Reshaping a nanobody against a DUF2188 protein

The starting design was a 126-residue nanobody that sat against the strands and loops of a DUF2188 domain-containing protein from an unclassified Bacteroidota bacterium. All structures and binding effects described here were computed, and none was measured.

The target, possibly one domain of the full protein: MSMRKFYTKKRGKSLASLAQQVEVAKFHVISGDSNWRVVSEGNVKAIKAFSTMEQAVTFAKVIAEKRTGEVVVHEDSGQIKDRITFTVAH

The starting nanobody: QVQLVESGGGLVQAGGSLRLSCAVSGRNLSRLVAGWFRQAPGKEREFVAGISSNGGDTYVADSAKGRFTISRDNAKNSVYLQMDSLKPEDTALYYCAAAAFFYGFYKLSGKFEPYWGQGTQVTVSS

Co-folded model of the target and the binder:
Amino acid sequence: MSMRKFYTKKRGKSLASLAQQVEVAKFHVISGDSNWRVVSEGNVKAIKAFSTMEQAVTFAKVIAEKRTGEVVVHEDSGQIKDRITFTVAH
Amino acid sequence: QVQLVESGGGLVQAGGSLRLSCAVSGRNLSRLVAGWFRQAPGKEREFVAGISSNGGDTYVADSAKGRFTISRDNAKNSVYLQMDSLKPEDTALYYCAAAAFFYGFYKLSGKFEPYWGQGTQVTVSS
């Protein structure tokens, strides 16, 4: 049975339907004035600030893993540097 | 296309009240932070108030704290700003905005850039 379509990236209506039903928590790592911050999508405040991008990414991975979510890492320019997705595994 | 349309601005006496509305079409607000910014002539656009996607958290700028209240109605895909005890310094063009988040948004590009309305004028006379 192709139930793996529920958990694989993308195409076909069953994957799109499942993705729409399972809202992925997204955490963004963005540069601040002299620090790096983790921001949860849909929130108006940063969760926590760190001295380095690496520290912020490490923290974001921990919370995203617990939530089966995603980390989006932004360069200082705003462009996406990396995207780390935690999915349900069997 | 995503459109944000503000309404409810106008001329009001100092100490008076106004309620701004922002109707959003083309995108569901339920996953977005929504908020209000304002810009007075010759000044930078500044944050006024924001509300989390589920409405559980709100933030109001210090200059408006205790006087302005933000709310949202996701069933109507709308955001509101109740402005009480208005002062002449509140005179500005008020913009509705929606985004994935507001902190640091000015450094973002692509799908994470905020959506903006065209603004509604609030004028407070002394």

Residues are numbered sequentially along each chain, not by an antibody scheme. The nanobody's CDR3 laid aromatic side chains across the target's strands: F101 on H28, I30 and V39, Y103 around I30 and R37, and F112 on H28, V72, H74 and I80. Its V33 in CDR1, S53 in CDR2 and A100 in CDR3 gathered around the target loop from E41 to V44. Each variant was built on the running best and compared with it, and every mutation below is in the nanobody.

The first variant, Y103R, reduced predicted binding. The tyrosine in CDR3 had rested on the target's I30, V39 and A46, and had both touched and hydrogen-bonded to R37. With arginine there, no reliable pose emerged. Losing the ring and bringing a positive charge toward R37 were both plausible causes. The starting design remained the running best.

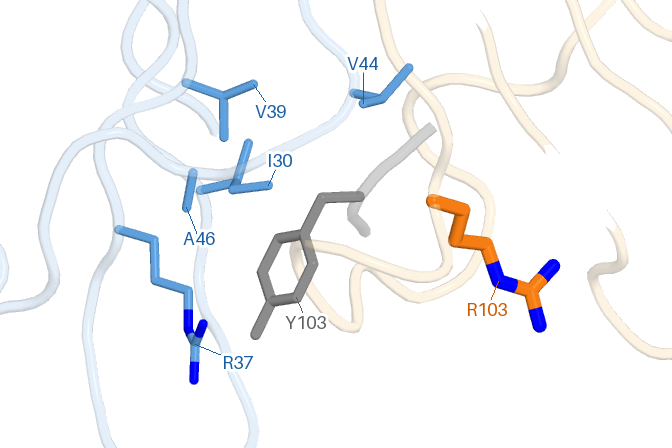
Y103R laid onto the earlier design's pose near target I30, R37, V39, V44 and A46, with the old side chain in gray, the new one in orange and target residues in blue. In every panel, a dashed line is a polar contact in that particular model; some don't hold up in repeat predictions, and the text doesn't count them.

V33A+G104P greatly improved predicted binding. In CDR1, valine had touched the target's G42, N43 and V44, while alanine touched only G42. In CDR3, glycine had grazed I30, and proline made no lasting contact. Elsewhere, the nanobody's K107 lost its hydrogen bond to target S31, but CDR2 gained a hold on N43, with S52 and D57 resting against it and D57 forming a hydrogen bond. The smaller alanine may have let the target loop settle closer, and proline may have stiffened CDR3, though this variant could not separate the two. Both were carried forward in the new running best.

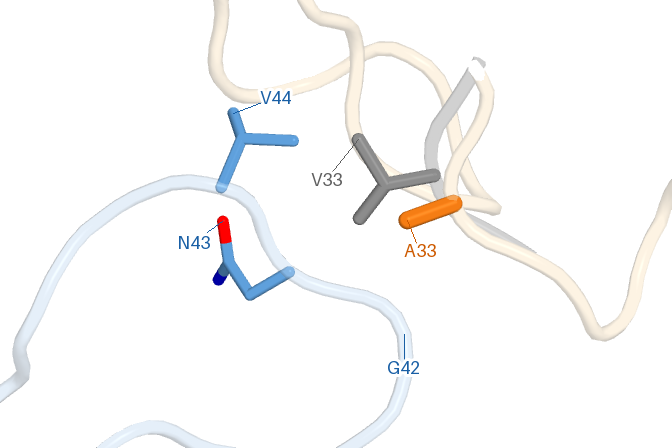
V33A beside target G42, N43 and V44.

I51T+S52N was predicted to bind much more weakly and was dropped. These CDR2 neighbors faced the same target loop, with I51 just brushing V44 and S52 lying against N43. The variant could not be placed with confidence. Asparagine may have crowded N43, or threonine may have weakened the hydrophobic support that position 51 usually gives the nanobody's own fold.

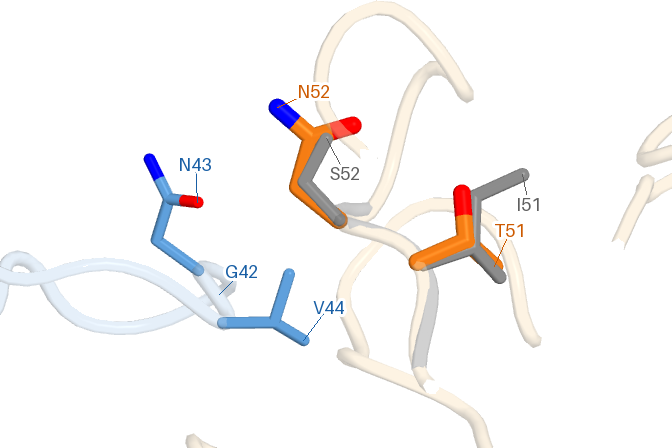
S52N and I51T laid onto the earlier design's pose, near target G42, N43 and V44.

With S52A+S109E, predicted binding was reduced. Alanine at 52 still lay against the target's N43. In CDR3, however, S109 had hydrogen-bonded to the backbone of target G78, and glutamate only skimmed S77. Serine can donate a hydrogen bond to a backbone carbonyl and a charged glutamate cannot, which made 109 the likelier source of the loss, although the pairing left that open. Neither mutation was kept.

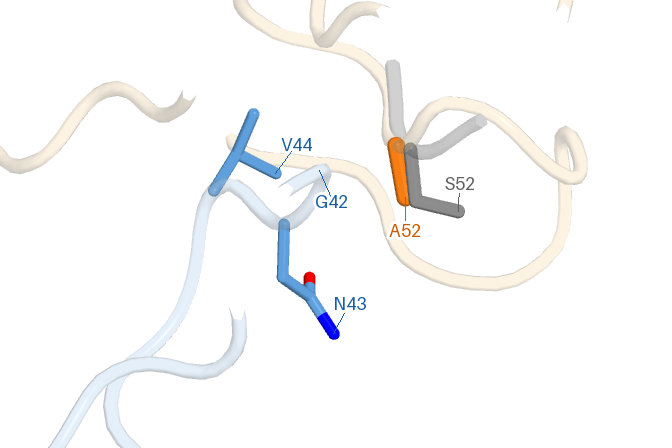
S52A next to target G42, N43 and V44.

S109P on its own sharply reduced predicted binding. Proline touched the target's G78 but made no hydrogen bond to it, and the nanobody's F101 lost contact with H74. Both replacements for S109 had thus given up the same bond, suggesting that it helped anchor CDR3. Proline's rigid backbone may have distorted the loop as well. The serine stayed.

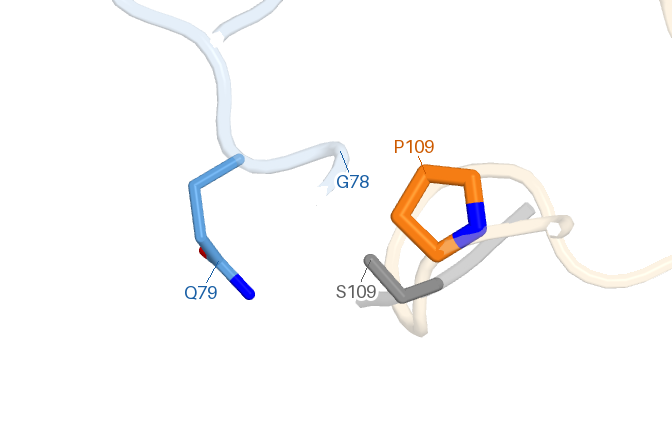
S109P alongside target G78 and Q79.

F101M+F102W was predicted to bind far more weakly. In the running best, F101 spread over the target's H28, I30, V39 and H74, while F102 formed a backbone-to-backbone hydrogen bond with N43. No dependable pose was found after the change. Flexible methionine may have been a poor substitute for a flat ring, or bulky tryptophan may have displaced the backbone beside it. Both phenylalanines were retained.

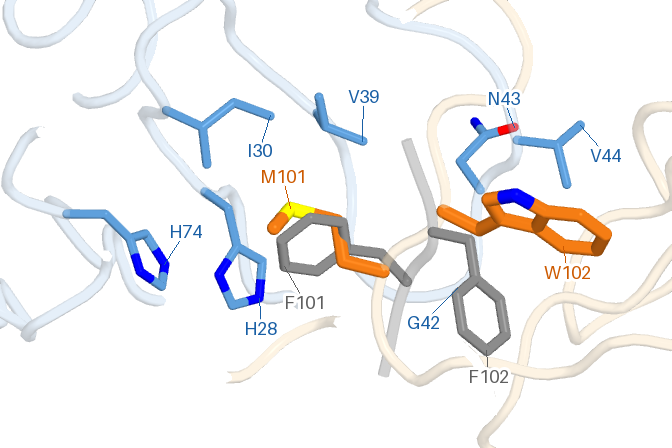
F101M and F102W among target H28, I30, V39, G42, N43, V44 and H74.

Predicted binding also fell steeply with S52K, which was discarded. The small serine had fitted against the target's N43, and the lysine variant had no convincing pose. As a lone mutation, it showed that a change at 52 was enough to upset the modelled complex. A long side chain probably lacked room, and its positive charge may have sat badly near the target's K45.

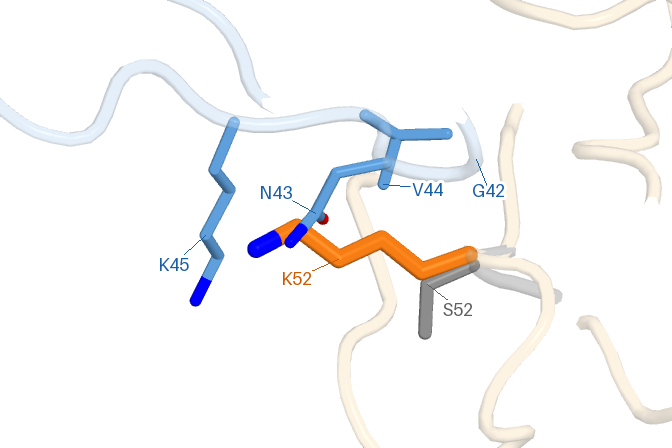
S52K laid onto the earlier design's pose, near target G42, N43, V44 and K45.

G50T+F112Y greatly reduced predicted binding and left the running best as it was. G50 in CDR2 had made only glancing contact with target V44, whereas F112 in CDR3 had nestled among H28, V72, H74 and I80. The variant's placement was uncertain. Tyrosine adds a hydroxyl that needs both space and a polar partner, which this partly hydrophobic patch may not have offered, but the added bulk at 50 could also have contributed.

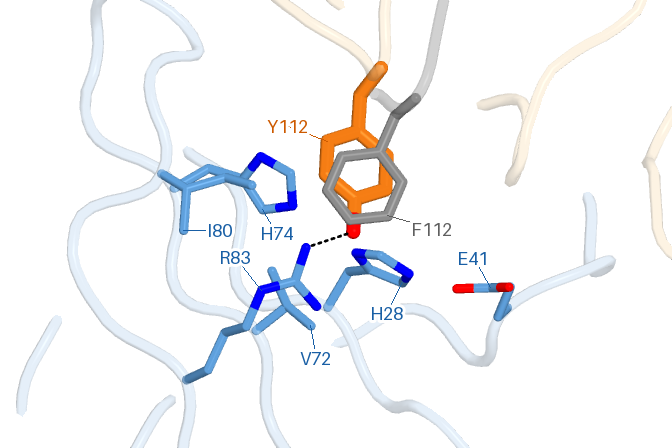
F112Y with target H28, E41, V72, H74, I80 and R83.

For A100G, predicted binding was heavily reduced. Alanine had touched the target's E41, and its backbone had hydrogen-bonded to that of G42. Removing just its methyl group left no trustworthy pose. Glycine can in principle make the same backbone bond, so the likely costs were lost packing and extra flexibility right beside the nanobody's F101. The alanine was kept.

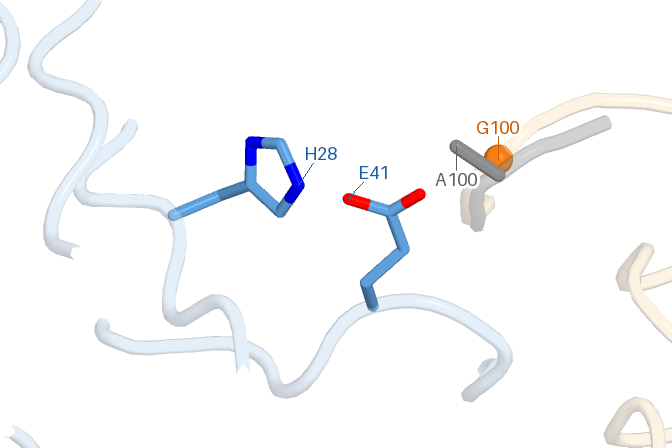
A100G near target H28 and E41.

The variant S52D+Y59S was predicted to bind much more weakly and was set aside. In CDR2, S52 had met the target's N43 and Y59 had lightly touched V44, but the pair of replacements yielded no clear pose. The effect of losing the tyrosine could not be separated out. Still, asparagine, lysine and aspartate at 52 had all accompanied large losses, while the alanine variant kept its pose. That pattern suggested a limit on size, whatever the charge.

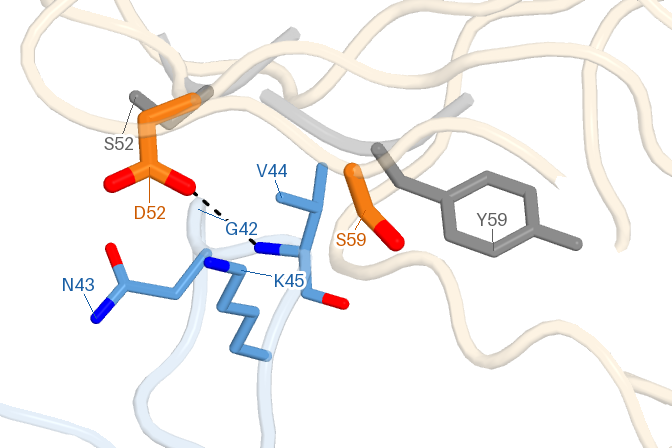
S52D and Y59S by target G42, N43, V44 and K45.

D57V brought a large reduction in predicted binding. This CDR2 aspartate had hydrogen-bonded to the target's N43 and lain against both N43 and K45. With valine, the complex could not be modelled confidently. A hydrophobic side chain offers no hydrogen bond to the asparagine and no opposite charge to the lysine, which probably explained the loss. D57 stayed in place.

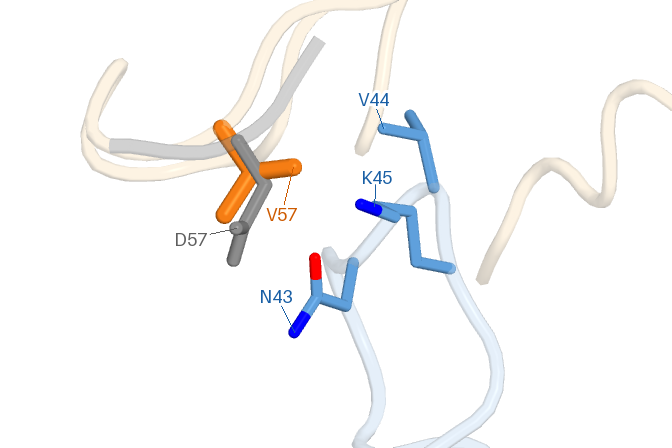
D57V facing target N43, V44 and K45.

G50T+S53Q reduced predicted binding and was not adopted. Threonine made fuller contact with the target's V44 than glycine had, and glutamine preserved both the packing and the backbone hydrogen bond between position 53 and G42. The nanobody's D57, though, exchanged its hold on N43 for a salt bridge with K45, apparently a poor trade. Because a pose survived here with G50T, F112Y became the stronger suspect in the earlier pairing.

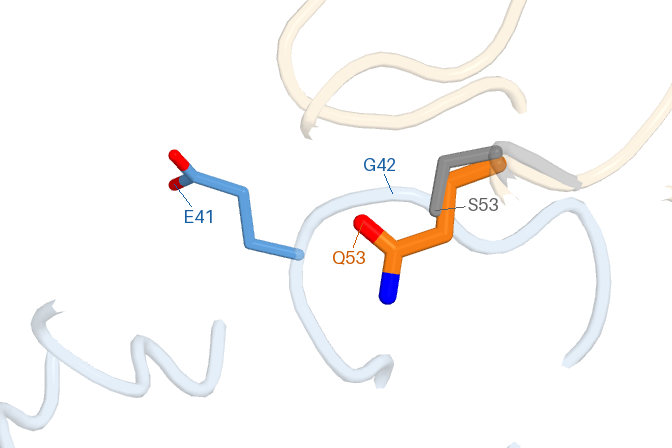
S53Q beside target E41 and G42.

F105H improved predicted binding. Neither phenylalanine nor histidine at this CDR3 position made persistent contact with the target, so the contacts did not explain the gain. A more polar ring might have suited an exposed spot or favored a useful loop shape, but that was conjecture. The mutation joined V33A and G104P in the new running best.

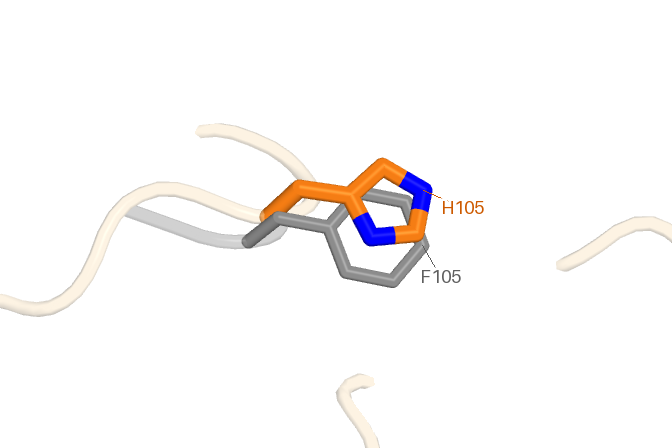
F105H, with no target residue close enough to be drawn.

Under S53I+F101V, predicted binding dropped a long way. Isoleucine at 53 maintained the contact and backbone bond with target G42. Valine at 101 still reached H28 and V39, but no longer I30 or H74. The pose shifted, the nanobody's F102 lost its backbone bond to N43, and Y103 came away from K45 and A46. The shortened reach at 101 seemed the likelier cause, though it was not tested alone. Neither change was carried forward.

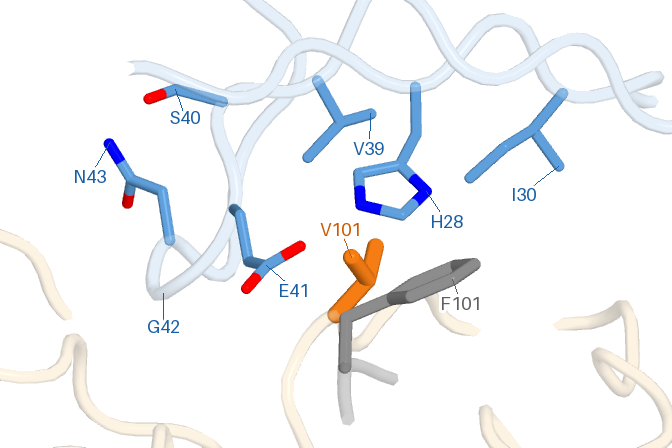
F101V amid target H28, I30, V39 and S40 through N43.

Y106F left predicted binding essentially unchanged. In CDR3, phenylalanine rested on the target's I30 and H74 just as tyrosine had, suggesting that the ring supplied the contact and the hydroxyl added little. With no clear gain, the running best kept its tyrosine.

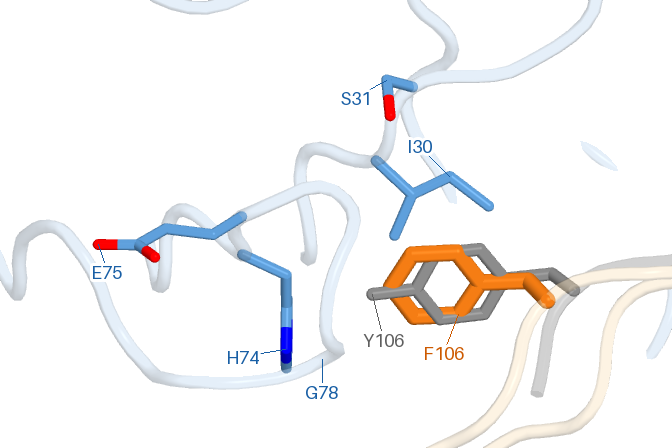
Y106F near target I30, S31, H74, E75 and G78.

A33V, which restored the original CDR1 residue, was predicted to bind far more weakly. Alanine had sat against the target's G42, and valine left the pose unresolved. This isolated position 33: with P104 and H105 present, the smaller side chain mattered greatly, probably because it left room for the target loop. It did not reveal what G104P contributed. The alanine stayed.

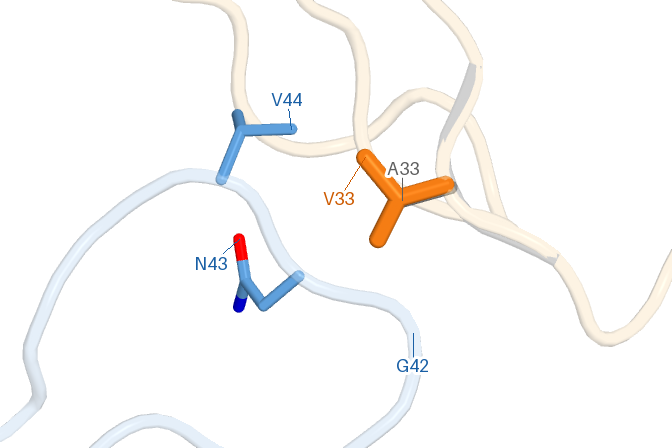
A33V laid onto the earlier design's pose, near target G42, N43 and V44.

The best design overall was V33A+G104P+F105H. It was predicted to bind much more tightly than the start, with moderate confidence in the modelled interface.

Its sequence: QVQLVESGGGLVQAGGSLRLSCAVSGRNLSRLAAGWFRQAPGKEREFVAGISSNGGDTYVADSAKGRFTISRDNAKNSVYLQMDSLKPEDTALYYCAAAAFFYPHYKLSGKFEPYWGQGTQVTVSS

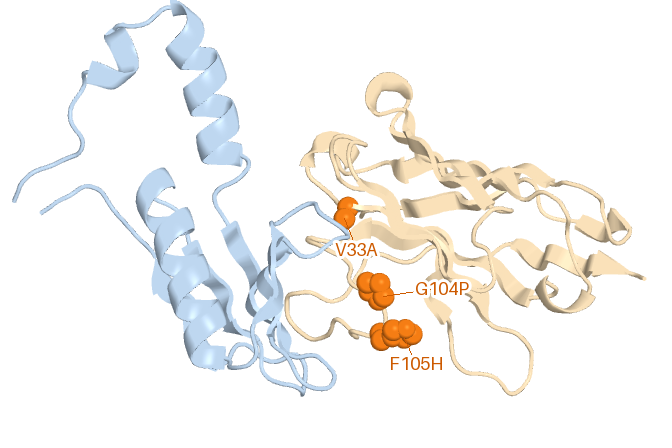
The whole final complex, with the target in pale blue, the nanobody in pale orange and side chains that differ from the start as orange spheres.

The predictions favored a binder that met two parts of this target in different ways. Across the target's H28, I30, V39, V72, H74 and I80, they favored aromatic rings: phenylalanine at nanobody positions 101 and 112, tyrosine at 103, where it also hydrogen-bonded to R37, and either ring at 106. The support for F101 and F112 came from contacts and paired mutations, so it was less direct. Serine was preferred at 109, within reach of the target's G78 backbone, and histidine at 105 for reasons that remained unclear.

Around the target loop from E41 to K45, the predictions favored a close, mostly small-residue fit: alanine at nanobody positions 33 and 100, serine at 52, and aspartate at 57 to hydrogen-bond with N43, backed by main-chain bonds from 53 and 100 to G42 and from 102 to N43. They argued against extra bulk at 33 or 52, valine at 57, glycine at 100, arginine at 103 and proline at 109, and advised caution with any change that cost the hydrogen bonds to N43.